A tryptophan on one of its helices marked the binding site on the target, a CN hydrolase domain-containing protein from a Mesorhizobium species. Around it, hydrophobic side chains mingled with lysines, glutamates and an arginine. The binder was a 116-residue nanobody. All structures and binding effects here were predicted from modelled interfaces, not measured.

Target sequence: MPNVDGRLRRRKIVEIAPWRATCIQMRSELAMPARNPLEAWEIINRNVKRAVDLIEHACNSPQPPRLVVLPEFAFQGPPHKDDIATWLSKACDTIPGRITEPLQKIAQKRGIYVAGNLFESDPRWPGRFFNSCFLVAPNG

Starting nanobody: EVQLVESGGGLVQAGGSLRLSCAASGSSVSINQVGWYRQAPGKQRVVVASIFSRGRTLYSNSVKGRFTISRDNAKNTVYLQMNSLKPEDTAVYYCWLLDTDVKDYWGQGTQVTVSS

Residues are numbered sequentially along each chain, not by an antibody scheme. Every replacement was made in the nanobody, and each round was compared with the parent, the best design up to that point.

The first round made T100L in CDR3, where the threonine lay against target Glu101 and hydrogen-bonded to Lys105. The calculation was indifferent. Leucine gave up the hydrogen bond and reached target Pro102, perhaps an even trade, and the parent was kept.

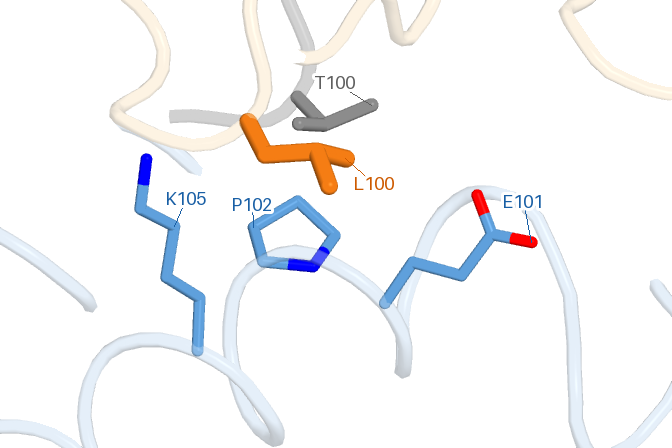
T100L beside target Glu101, Pro102 and Lys105, with the old side chain gray, the new one orange and target residues blue. Throughout, dashed lines are the polar contacts of just the one model drawn; only those that persist from model to model count as bonds in the text.

Q33W replaced a CDR1 glutamine that hydrogen-bonded to target Asn45. It was strongly disfavored by the calculation, and no reliable binding mode emerged. An indole was probably too bulky to stand in for the amide.

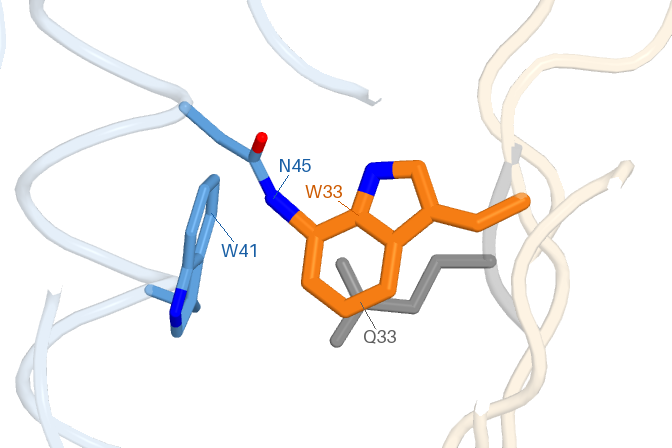
Q33W with target Trp41 and Asn45.

Next came F52Y+D101Q+V102E. In CDR2, Phe52 rested on target Trp41 and Arg98; in CDR3, Asp101 formed a salt bridge with target Lys105, and Val102 touched Lys49 and Pro102. The set was predicted to destabilize the complex severely. With three changes and no dependable model, this round could not single out a cause.

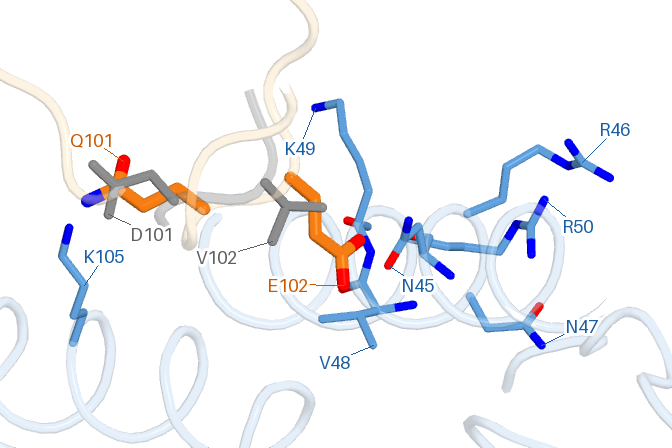
D101Q and V102E laid onto the parent's pose, near target Val48, Lys49 and Lys105.

Q33K put a lysine in place of the glutamine bonded to target Asn45. The calculation disfavored it heavily, and the nanobody could not be placed with confidence. Since lysine and tryptophan can both donate a hydrogen bond, the fit of the glutamine amide, or its ability to accept one, may have mattered.

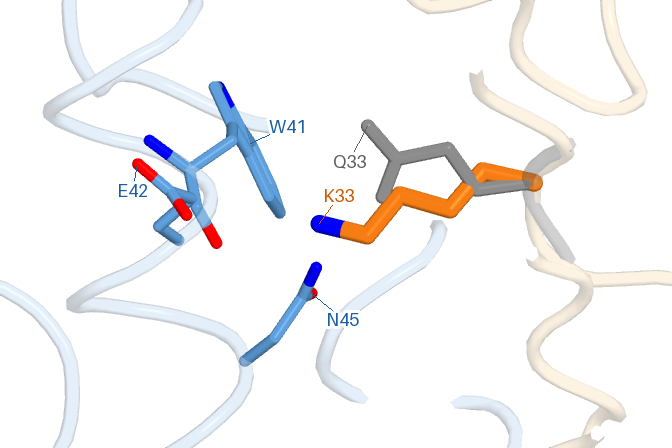
Q33K laid onto the parent's pose, with target Trp41, Glu42 and Asn45.

N32S shortened a CDR1 asparagine that leaned on target Arg98. This was favored by the calculation. Serine kept that contact and added a hydrogen bond to target Glu101, a plausible source of the gain, although the binder's Phe52 lost touch with Arg98. The variant became the parent.

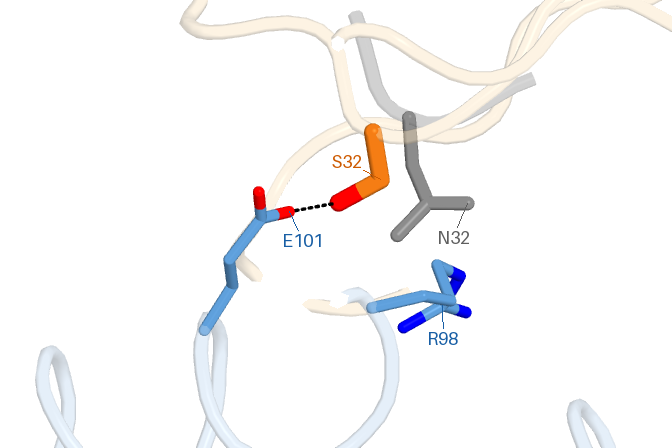
N32S with target Arg98 and Glu101.

D101G removed the binder's carboxylate from its salt bridge with target Lys105. Predicted stability hardly moved, and the parent stood. Glycine only grazed the lysine, while the binder's Phe52 regained target Arg98 and its Arg54 met Pro96 and Gly97. Either these contacts compensated or the ion pair was worth little, as is common near solvent.

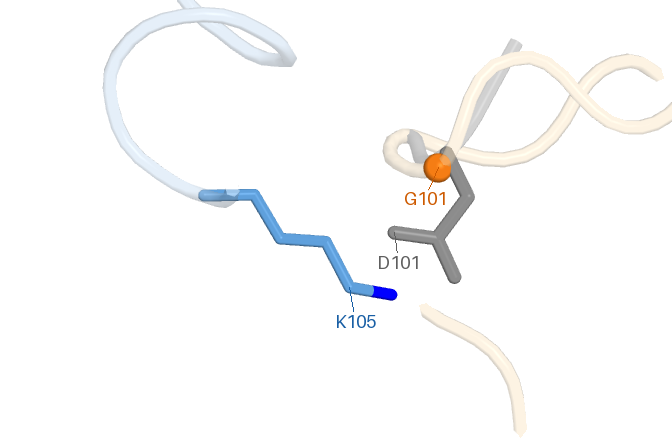
D101G with target Lys105.

F52M+R56Q+T100N altered the binder's contact with target Trp41, a CDR2 arginine bonded to the backbone of target Ser89, and the hydrogen bond to Lys105. The combination was strongly disfavored by the calculation. It yielded no trustworthy arrangement, so the damage could not be apportioned.

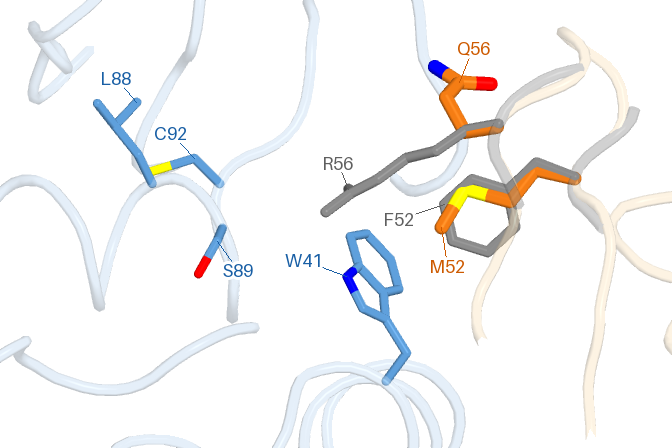
F52M and R56Q laid onto the parent's pose, with target Trp41, Leu88, Ser89 and Cys92.

F52L exchanged the ring lying on target Trp41 for an aliphatic side chain. The calculation showed no real preference, so phenylalanine stayed. Leucine still packed against the tryptophan, suggesting that aromaticity was dispensable. Target Glu101 meanwhile lost its hydrogen bond with the binder's Ser32 and gained a salt bridge with Arg54.

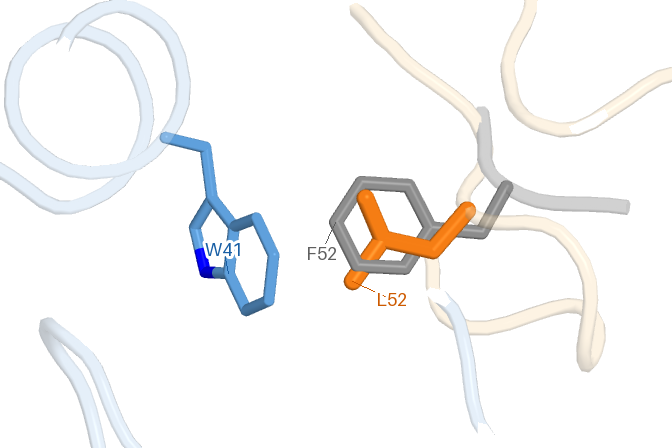
F52L with target Trp41.

In T57P+L58V+V102L, the binder's Thr57 had no consistent partner, Leu58 covered target Pro37, Leu38 and Trp41, and Val102 sat against target Val48, Lys49 and Pro102. A large destabilization was predicted, with no credible docking. Proline may have distorted CDR2, or either resized side chain may have fitted badly.

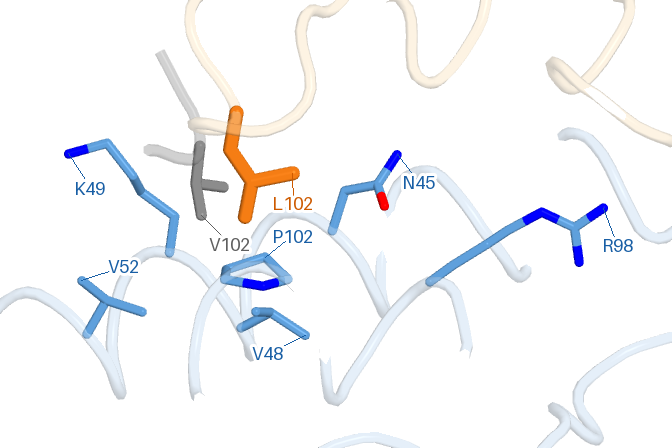
V102L with target Val48, Lys49, Val52 and Pro102 among its neighbors.

F52Y, now alone, added a hydroxyl to the ring on target Trp41. The calculation disfavored it sharply and produced no convincing complex. Given that leucine was tolerated, the likeliest problem was the extra length or polarity at the ring's tip. This replacement might have sufficed to spoil the third round.

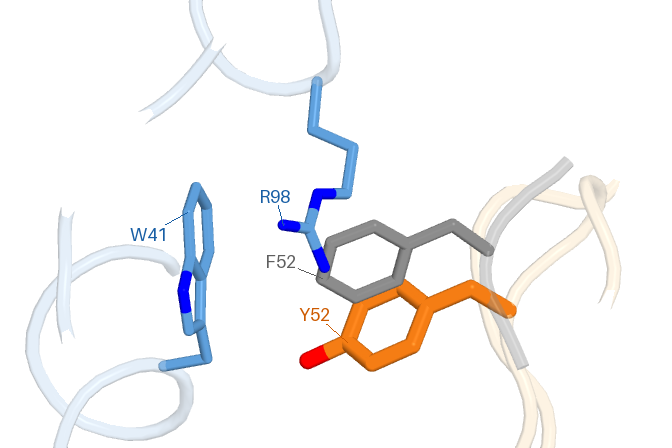
F52Y with target Trp41 and Arg98.

R56D reversed the charge of the binder residue bonded to the backbone of target Ser89. The predicted effect was neutral, and it was not carried forward. Aspartate formed a salt bridge with target Arg98, but the binder's Ser32 lost its contacts with Arg98 and Glu101, possibly cancelling the benefit.

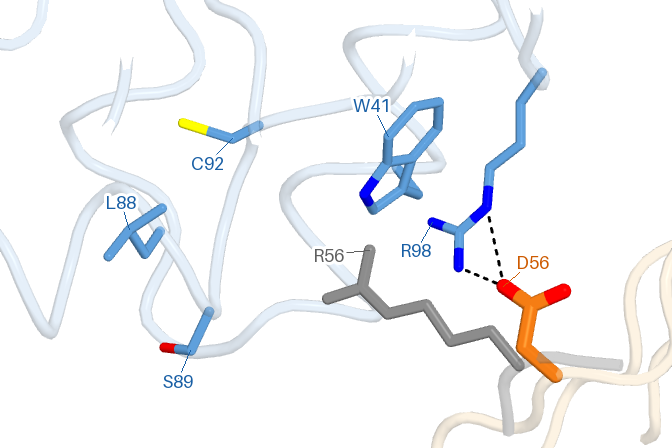
R56D with target Trp41, Ser89, Cys92 and Arg98.

T100L was then made in the Ser32 parent, again removing the hydrogen bond to target Lys105. This time it was predicted to stabilize the complex, and it was adopted. Leucine spread across target Glu101, Pro102 and Lys105, whose ring and methylene groups suit a nonpolar partner. The binder's Ser32 switched its hydrogen bond from Glu101 to Arg98, which also engaged binder Gln33 and Phe52. The contrast with the first round suggested that the leucine's value depended on position 32.

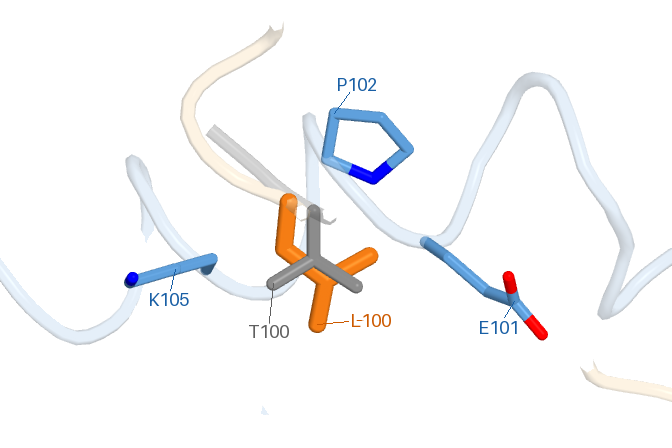
T100L in the Ser32 background, with target Glu101, Pro102 and Lys105.

L58V+L98Q+V102N changed three hydrophobic binder residues, which respectively touched the target's Trp41 patch, Asn45, and Lys49 with Pro102. The calculation strongly disfavored the trio, leaving its placement uncertain. Lost nonpolar packing was a reasonable explanation, though no single replacement could be blamed.

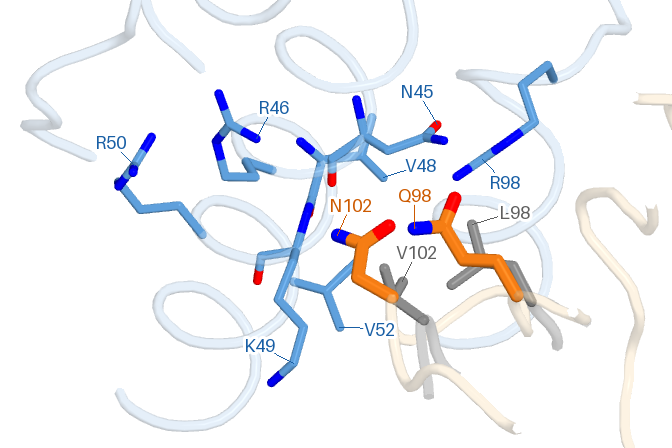
L98Q and V102N laid onto the parent's pose, near target Asn45, Val48, Lys49 and Val52.

S32W+S50Y+R56E followed. The binder's Ser32 was bonded to target Arg98, Ser50 in CDR2 scarcely reached target Leu38, and Arg56 bonded to the backbones of target Ser89 and Cys92. Together the replacements were favored by the calculation and gave the new parent. Trp32 packed against target Val48, Arg98, Glu101 and Pro102 and hydrogen-bonded to the Arg98 backbone. Tyr50 covered target Leu38, Trp41 and Glu42, while Glu56 made a salt bridge with Arg98. The rings probably filled space the serines had left empty, and the acid complemented the arginine, but their individual contributions were not separated.

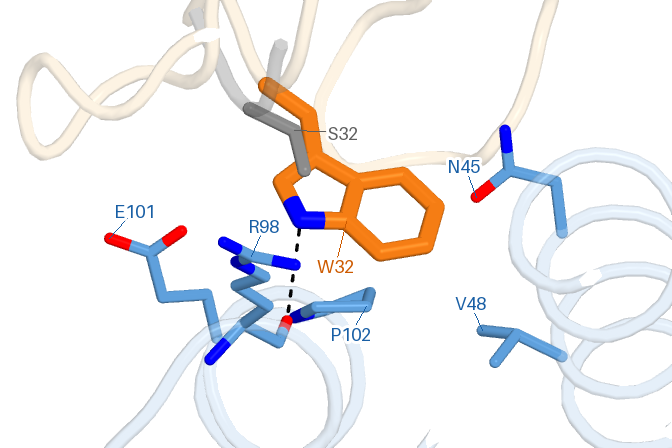
S32W with target Asn45, Val48, Arg98, Glu101 and Pro102.

V102W enlarged the CDR3 valine that now lay on target Lys49 and Val52. It was predicted to destabilize the complex greatly. The indole did reach further, to target Asn45 and Val48, but the binder's Leu98 lost Asn45 and its Arg54 lost Glu101. Crowding may have displaced these residues, so that a wider footprint meant a poorer fit.

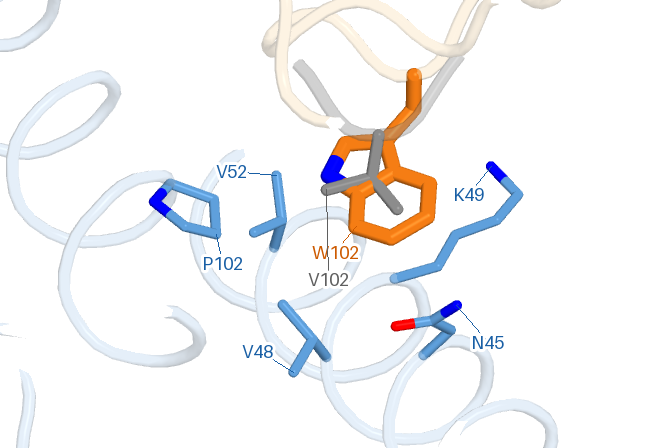
V102W with target Asn45, Val48, Lys49, Val52 and Pro102.

Q33N+L58K+L100Y shortened the binder's amide at target Asn45, put a charge on the Pro37, Leu38 and Trp41 patch, and enlarged the leucine over Glu101, Pro102 and Lys105. This was heavily disfavored by the calculation, and no well-defined complex resulted. Lysine seemed ill suited to that nonpolar patch, but the other two replacements could also have been responsible.

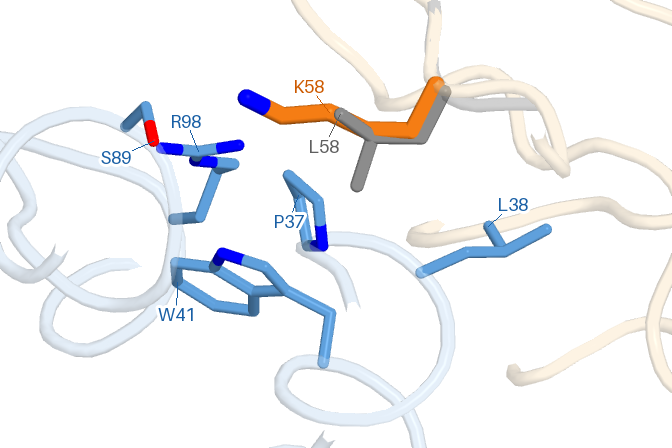
L58K with target Pro37, Leu38, Trp41, Ser89 and Arg98.

The best design overall came from the fourteenth round and differed from the start by N32W+S50Y+R56E+T100L. It was predicted to form a far more stable complex than the starting nanobody, with moderate confidence in the modelled interface.

Final nanobody: EVQLVESGGGLVQAGGSLRLSCAASGSSVSIWQVGWYRQAPGKQRVVVAYIFSRGETLYSNSVKGRFTISRDNAKNTVYLQMNSLKPEDTAVYYCWLLDLDVKDYWGQGTQVTVSS

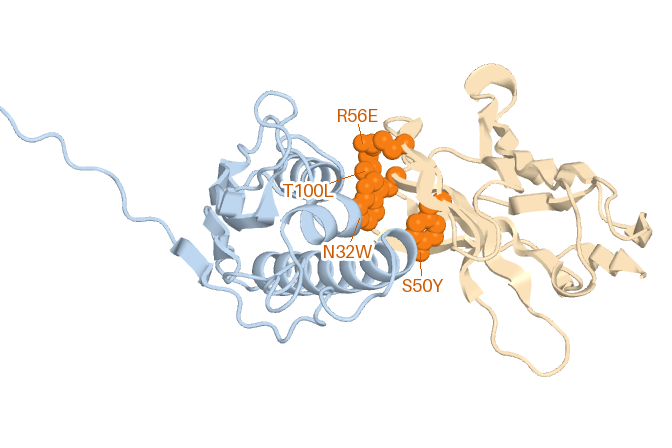
The final complex, with the target pale blue, the binder pale orange and the side chains that differ from the start as orange spheres.

On this target, the predictions favored close packing over two neighboring surfaces. Around target Trp41, Pro37 and Leu38, the best binder offered Tyr50, Leu58 and a nonpolar residue at 52, where phenylalanine or leucine served. Across target Val48, Arg98, Glu101, Pro102 and Lys105, it offered Trp32 and Leu100. Glu56 paired with target Arg98, though the evidence for it, Tyr50 and Trp32 was joint, and an acid at 56 alone gave no gain.

The calculations also favored keeping binder Gln33 for target Asn45, and the compact Val102 against target Lys49 and Val52, whereas the salt bridge from binder Asp101 appeared optional. The clearest things to avoid were tryptophan or lysine at binder position 33, tyrosine at 52 and tryptophan at 102. Shrinking or charging Leu58, or making Leu98 or Val102 polar, was also suspect, but was tested only in combinations.